The target was the Holliday junction resolvase RecU from Inquilinus limosus.

Target sequence: MFEDHFTLMGKAAHVHRITDTAEVRGLNKTGFTKEQPSDFIVTENGVMYYAEVKSSSNPTSFPLSQIERGQRSAMIKQTAAGGLYFLFIHCLTKNIWFKVPAGVVLNAPKASLPWSSLNEYQWSIACKT

Starting minibinder sequence: GPEARRWLEEVLAKLQAAHAEHRRAAAGRGSDDDDQQDALYLYLIYRVRVGLEEVERDPSISVASVRREMRSGLRREGIRLRIEDVGAAEALLQ

Backbone model:
């Protein structure tokens, strides 16, 4: 599990799951829920960032359509403010993880990110064995 | 080329003004649609700044190419942000 990676880091990391407003509050009778920027806020070795987790079984590329509009908005706003946002992508066919900075997503010229274009962002997930 | 740089600088000024006006008009509303429109202006400003760096590194980049890429990016990002009408921003990319 993504969160377990940071739990295994002990004091060096803290992961906070952002609670979905609709999940917590049935009191919003108008049906509007504020869109969340990401699933997580992570502090790792003193550096804080938003973290969103995605996976894909597409054999050649990650489709950018999997990114929700609130997540895209948060990537844009964080980048504009000089903050940090990472998209953590699990390539299911290769069993490889990538930690992708928001700028890579925002500068993508096409509707997808080829897995080969992400090689420099390869990330080693730790898990219990 | 220098025409591409000048066009990007002009567009940057227009986008910054439109963004400031949007924030003034949207103040206190807090709607998701206003937030997405704000993000669209910030995205375009970011892309203009990237374009200025690219033009500095590669003088062969034409103004037609840069304009086309900015307009294409606007349309795609508008869809991804689910903005119904990007026409005001599109007019700034003339």
């Amino acid at each position: 599990m993504f969160e377990d990676h940071f739990t295994l880091m002990g004091k060096a990391a803290h992961v906070h799951r952002i609670t979905d407003t609709a999940e917590v509050r049935g009191l919003n009778k108008t049906g509007f829920t504020k869109e969340q920027p990401s699933d997580f806020i992570v502090t790792e070795n003193g550096v804080m960032y938003y973290a969103e987790v995605k996976s894909s079984s597409n054999p050649t590329s990650f489709p950018l359509s999997q990114i929700e509009r609130g997540q895209r908005s948060a990537m844009i706003k964080q980048t504009a403010a000089g903050g940090l946002y990472f998209l953590f992508i699990h390539c299911l066919t290769k069993n490889i993880w990538f930690k992708v900075p928001a700028g890579v997503v925002l500068n993508a010229p096409k509707a997808s990110l080829p897995w080969s274009s992400l090689n420099e962002y390869q990330w080693s997930i730790a898990c219990k064995t | 080329g220098p025409e591409a740089r000048r066009w990007l600088e002009e567009v940057l000024a227009k986008l910054q003004a439109a963004h400031a006006e949007h924030r003034r008009a949207a103040a206190g509303r807090g709607s998701d649609d206003d937030d997405q429109q704000d993000a669209l202006y910030l995205y375009l400003i970011y892309r203009v700044r990237v374009g200025l760096e690219e033009v500095e590194r590669d003088p062969s980049i034409s103004v037609a190419s840069v304009r086309r890429e900015m307009r294409s990016g606007l349309r795609r990002e508008g869809i991804r942000l689910r903005i119904e009408d990007v026409g005001a921003a599109e007019a700034l990319l003339q």

All complexes were modeled, and the binding outcomes drawn from them were predictions rather than measurements.

## Mutant 1

L42Y+Y43L was predicted to be damaging relative to the starting design, which remained the current lead. On the binder's second helix, L42 had rested against target A80, and Y43 against target I76. The mutant could not be placed reliably on the target, so its contacts were unknown and neither change could be singled out.

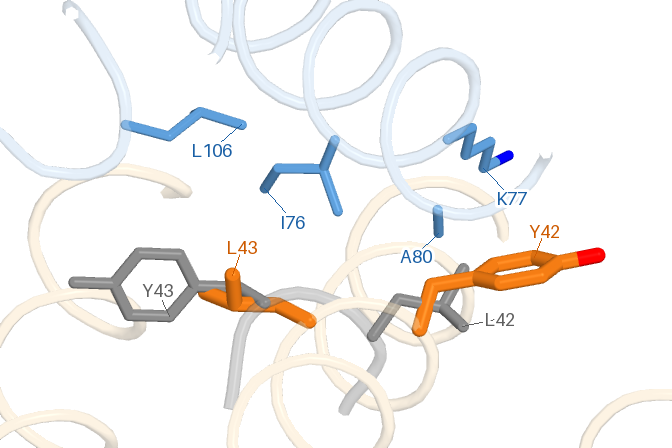
L42Y+Y43L near target I76, K77, A80 and L106, with old side chains in gray, new ones in orange and target residues in blue. Only one of the repeated predictions is pictured each time, with dashes for its possible hydrogen bonds; the text counts only contacts that most of the models share.

## Mutant 2

The predicted effect of Y46H+V50I was strongly negative. Binder Y46 had packed against target T79, L106 and N107 and hydrogen-bonded to N107, which V50 only grazed. No dependable complex emerged, but the smaller histidine may have been unable to match the tyrosine's reach.

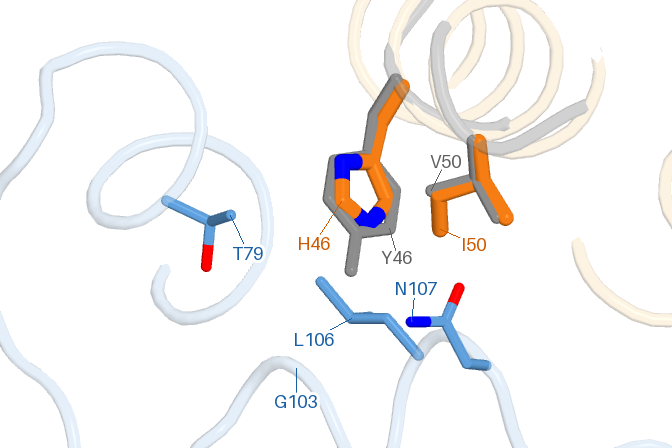
Y46H+V50I overlaid on the lead's pose, near target T79, L106 and N107.

## Mutant 3

R47S was expected to give a much weaker binder. R47, on the second helix, had only brushed target L106 and N107, yet with serine the binder's placement became uncertain. Such light contacts did not explain so large a loss.

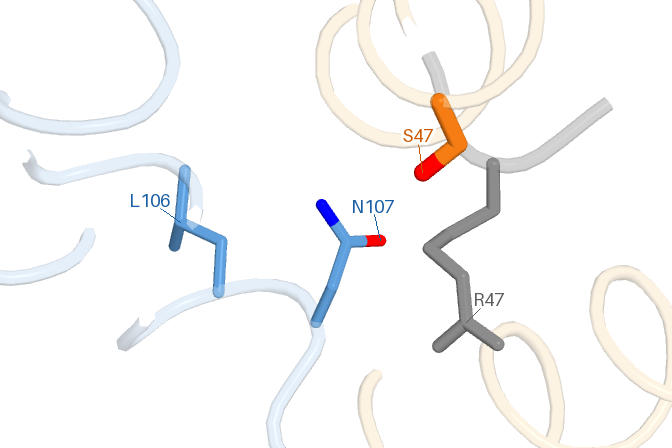
R47S beside target L106 and N107.

## Mutant 4

E77V+L81M was predicted to be harmful. On the binder's third helix, E77 had formed a salt bridge with target R72 and touched I76, while L81 lay against target S73 and I76. The new contacts were unresolved, but valine cannot form a salt bridge, which offered one plausible cause.

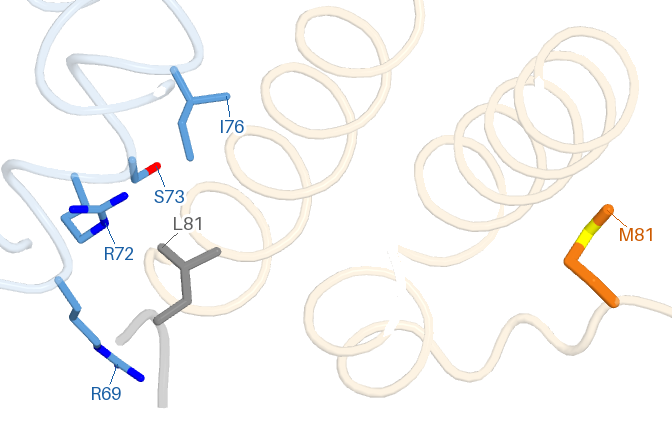
L81M overlaid on the lead's pose, near target R72, S73 and I76.

## Mutant 5

Q36N+L81E had a strongly negative predicted effect. Binder Q36 had leaned on target R69, and the mutant had no clear binding position. Shortening residue 36 may have cost that contact, and a charged glutamate was probably a poor replacement for leucine beside the target's nonpolar I76.

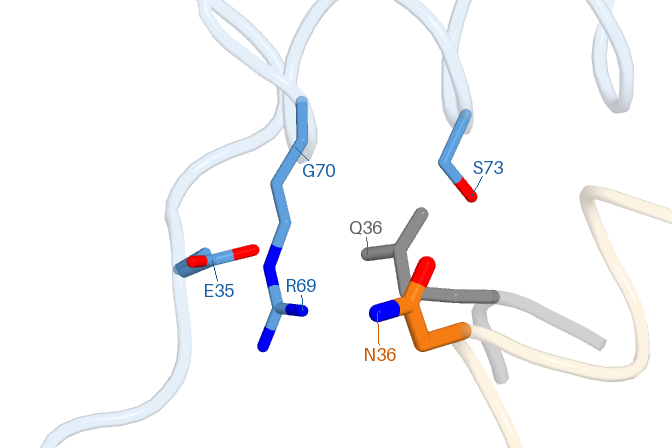
Q36N overlaid on the lead's pose, near target R69 and S73.

## Mutant 6

D32E was predicted to be very damaging. Binder D32 had sat close to target E35, another negative charge. A longer acidic side chain might have increased the repulsion, though the model was too uncertain to show it.

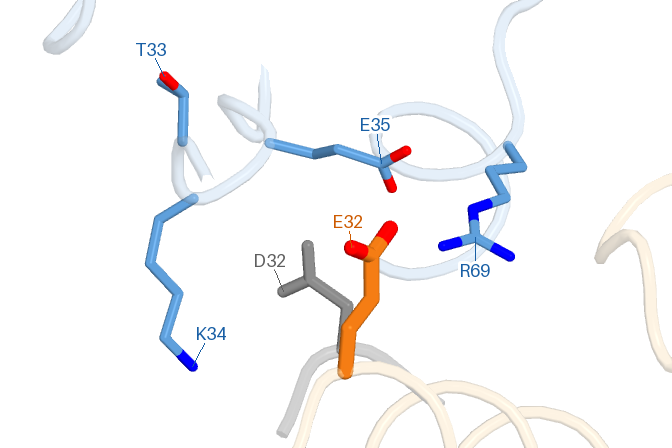
D32E overlaid on the lead's pose, near target E35 and R69.

## Mutant 7

With G30L+D35G, a far weaker binder was expected. The binder's loop residue G30 had made no lasting contact, and D35 only skimmed target K77. No trustworthy pose was found. The cost may have lain in the backbone, since glycine often suits loops but destabilizes helices such as the one holding residue 35.

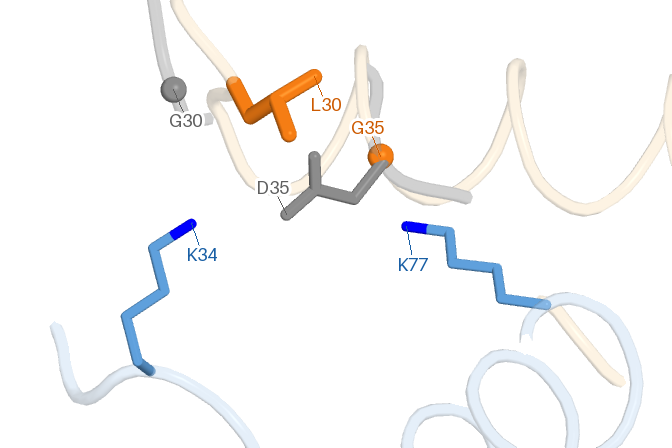
G30L+D35G overlaid on the lead's pose, near target K34 and K77.

## Mutant 8

A39M+Y46P was predicted to be very harmful. Binder A39 had nestled against target S73 and I76, where methionine may have been too bulky. Proline removed the ring and hydroxyl that engaged target N107, and it also tends to break helices. Either change could have accounted for the unsettled complex.

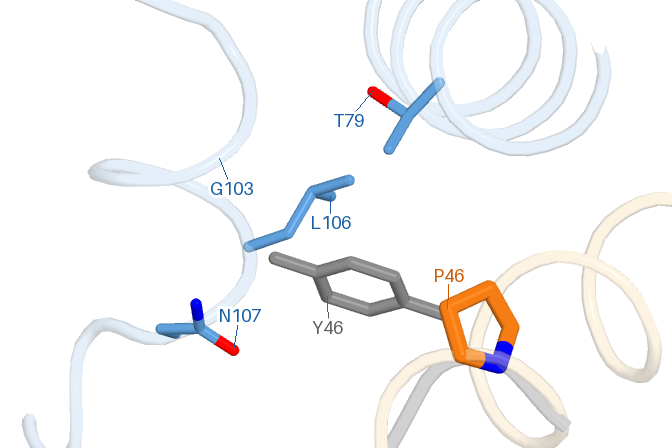
Y46P overlaid on the lead's pose, near target T79, L106 and N107.

## Mutant 9

For R76E+L81Y, the predicted effect was sharply negative. Binder R76 had lightly touched target P109, and the new interface could not be defined. The charge reversal may have hurt, or tyrosine may have crowded the leucine's site at target S73 and I76.

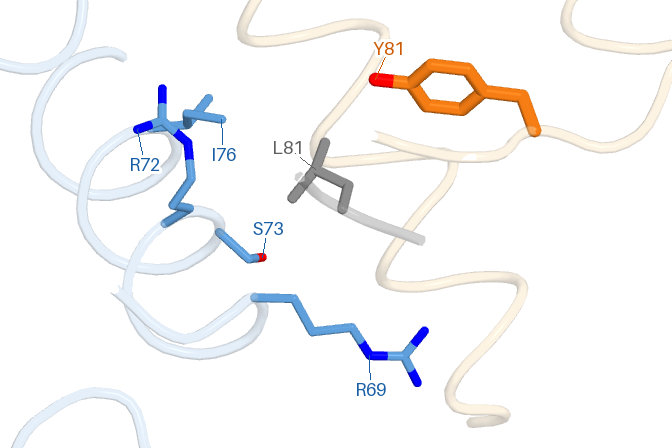
L81Y overlaid on the lead's pose, near target R72, S73 and I76.

## Mutant 10

The L81N+R82Y mutant was expected to be a weaker binder. The binder's loop residue R82 had lain against target R69. Disturbing that contact, or offering polar asparagine to target I76, could have been responsible, but there was no firm pose to inspect.

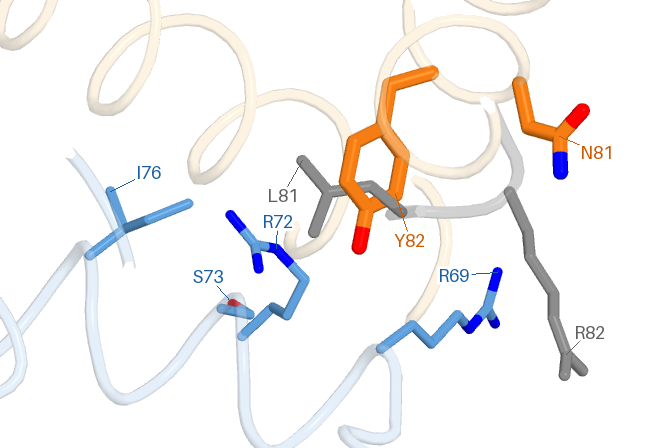
L81N+R82Y overlaid on the lead's pose, near target R69, S73 and I76.

## Mutant 11

R47L was predicted to be highly damaging. Like serine, leucine left the docking in doubt. This suggested that nonpolar bulk could not replace arginine's length or polar tip near target L106 and N107.

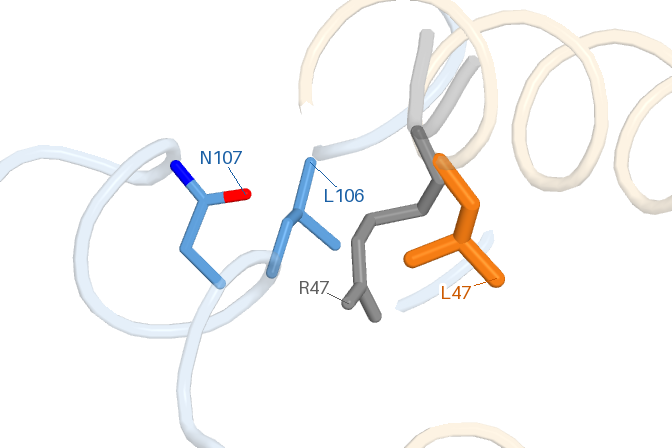
R47L overlaid on the lead's pose, near target L106 and N107.

## Mutant 12

The predicted effect of L42K+R47K was strongly negative. Lysine put a charge where leucine had met the target's nonpolar A80, and at binder position 47 it kept the charge but lacked arginine's branched hydrogen-bonding group. Either might have mattered, and the new contacts could not be established.

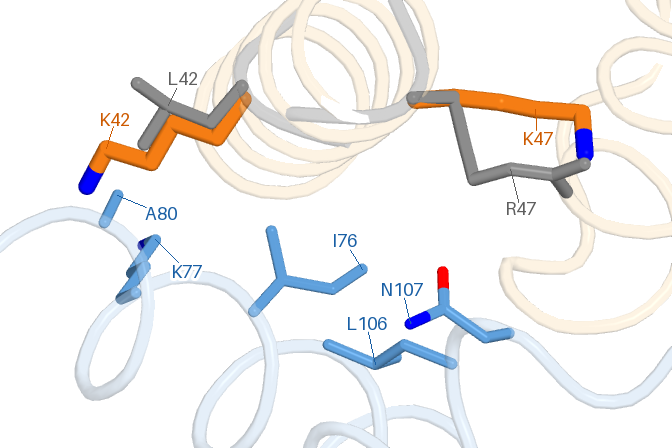
L42K+R47K overlaid on the lead's pose, near target A80, L106 and N107.

## Mutant 13

R47Y+V50S was predicted to be severely harmful, leaving the starting design as the current lead. Both original residues had made glancing contact with target N107, and the mutant found no convincing placement. The result fitted a need for arginine at 47, although V50S may have contributed.

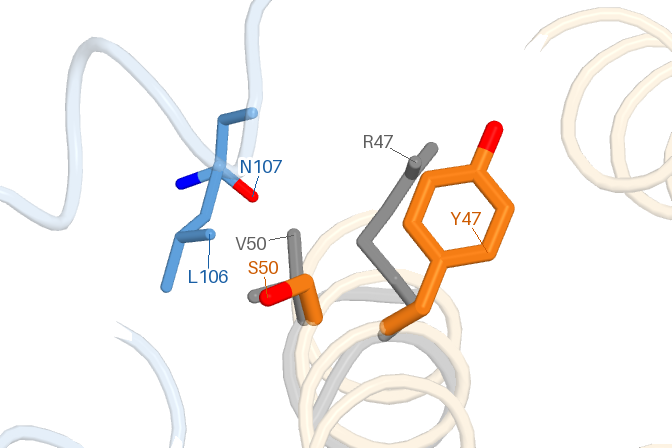
R47Y+V50S overlaid on the lead's pose, near target L106 and N107.

## Mutant 14

Y43F was predicted to be highly advantageous, and this mutant became the current lead. Tyrosine had packed against target I76, whereas phenylalanine reached both I76 and L106. The two side chains differ only by a hydroxyl, a group that is costly to bury without a hydrogen-bond partner. Removing it probably let the ring settle against these nonpolar residues.

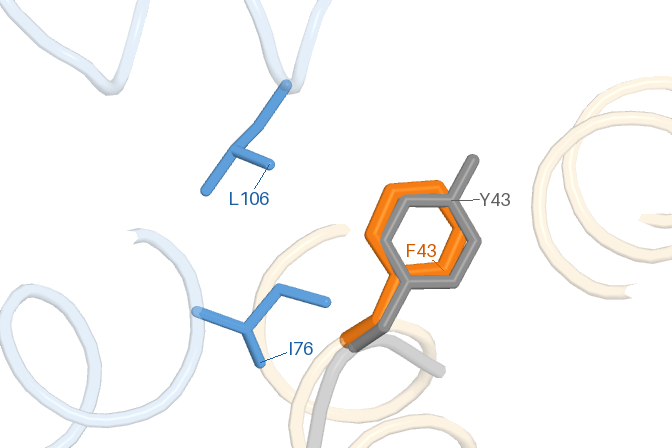
Y43F beside target I76 and L106.

## Mutant 15

Adding Q36M+V66T had a positive predicted effect, and both changes joined Y43F in the current lead. M36 kept glutamine's contact with target R69 and added S73, while binder residue 66 made no steady contact before or after. Methionine's flexible, nonpolar chain was the likelier source of the gain, though it was not tested alone.

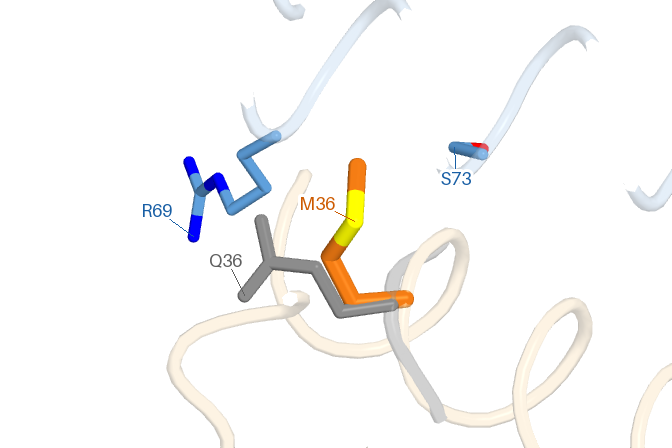
Q36M beside target R69 and S73.

## Mutant 16

D32Q+A39Q was expected to give a much weaker binder than the current lead and was dropped. In the lead, D32 grazed target R69 and A39 sat against target S73 and I76. The mutant docked differently, with Q32 on target V47, and Q39 against target L84 and P101 and hydrogen-bonded to the backbone of Y85. Glutamine may have been too large for alanine's original site.

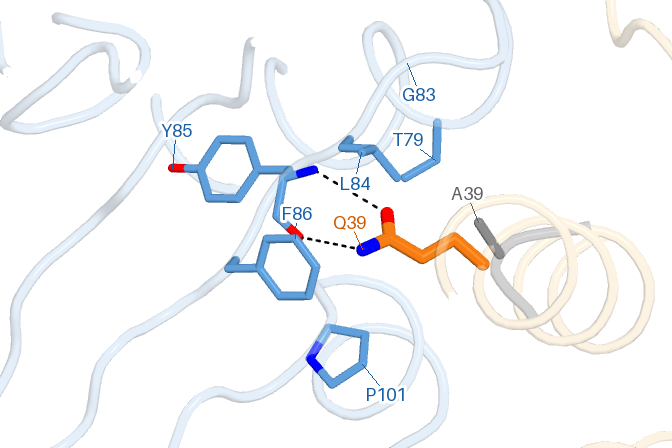
A39Q near target L84, Y85 and P101, with the previous binder overlaid on the mutant's pose.

## Mutant 17

G30M+D32L was predicted to be tolerated, with essentially no gain, and was not carried forward. Binder residue 30 still lacked a stable contact, L32 pressed more fully on target R69, and binder D35 gained a salt bridge with target K77. The added contacts did not translate into better predicted binding.

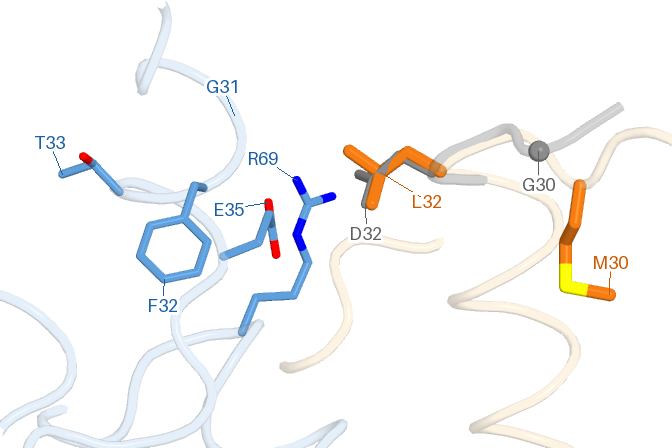
G30M+D32L near target F32, T33, E35 and R69.

## Mutant 18

E69R+R80F was predicted to be helpful and entered the current lead. Binder R80 had lain against target R72, bringing positive charges together. F80 kept that packing without the charge and also reached target L64, while binder R76 gained contacts with target K110 and A111. Binder residue 69 had no steady contact in either form, so reduced repulsion and better packing at 80 were the likelier explanation, though the changes were not separated.

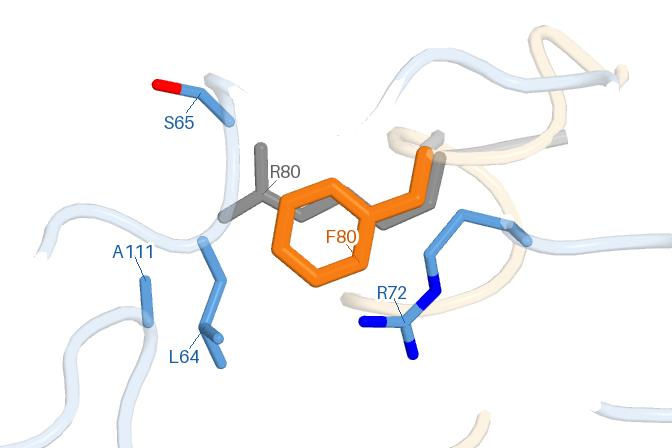
R80F near target L64, S65, R72 and A111.

## The final design

The best design carried Q36M+Y43F+V66T+E69R+R80F. Its interface was modeled with confidence, and it was expected to be a much stronger binder than the start.

Final sequence: GPEARRWLEEVLAKLQAAHAEHRRAAAGRGSDDDDMQDALYLFLIYRVRVGLEEVERDPSISVASTRRRMRSGLRREGIFLRIEDVGAAEALLQ

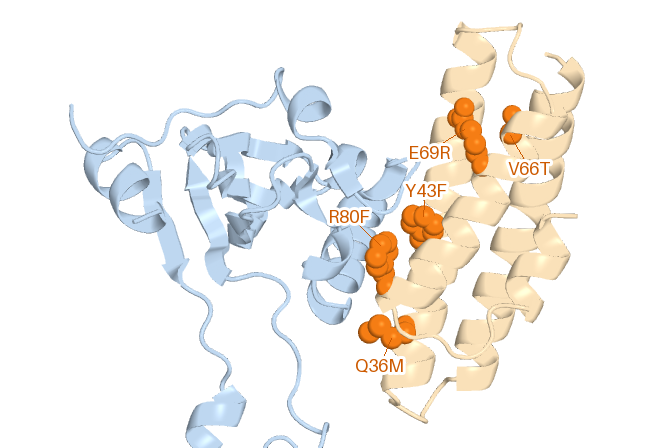
The whole final complex, with the target in pale blue, the binder in pale orange and side chains that differ from the start as orange spheres.

## What the target wanted

The predictions favored a largely nonpolar face on the binder's second and third helices. F43 against target I76 and L106 was the clearest lesson, since that change was tested alone. Around it, L42 met target A80, M36 met R69 and S73, F80 met L64 and R72, L81 met R72, S73 and I76, and the small A39 fitted against S73.

Polar contacts completed the favored interface. Binder Y46 hydrogen-bonded to target N107, while binder E77 and D32 formed salt bridges with target R72 and R69, respectively. Binder R76 hydrogen-bonded to the target backbone at A108 and P109, and R47 did so at L106, which may explain why every mutant replacing R47 fared poorly.

The predictions argued against losing arginine at binder position 47, restoring the hydroxyl at 43 or placing glutamate at 32. Less certainly, because these changes came in pairs, they disfavored enlarging A39, replacing L42, Y46, E77 or L81, and leaving a positive charge at 80 beside target R72.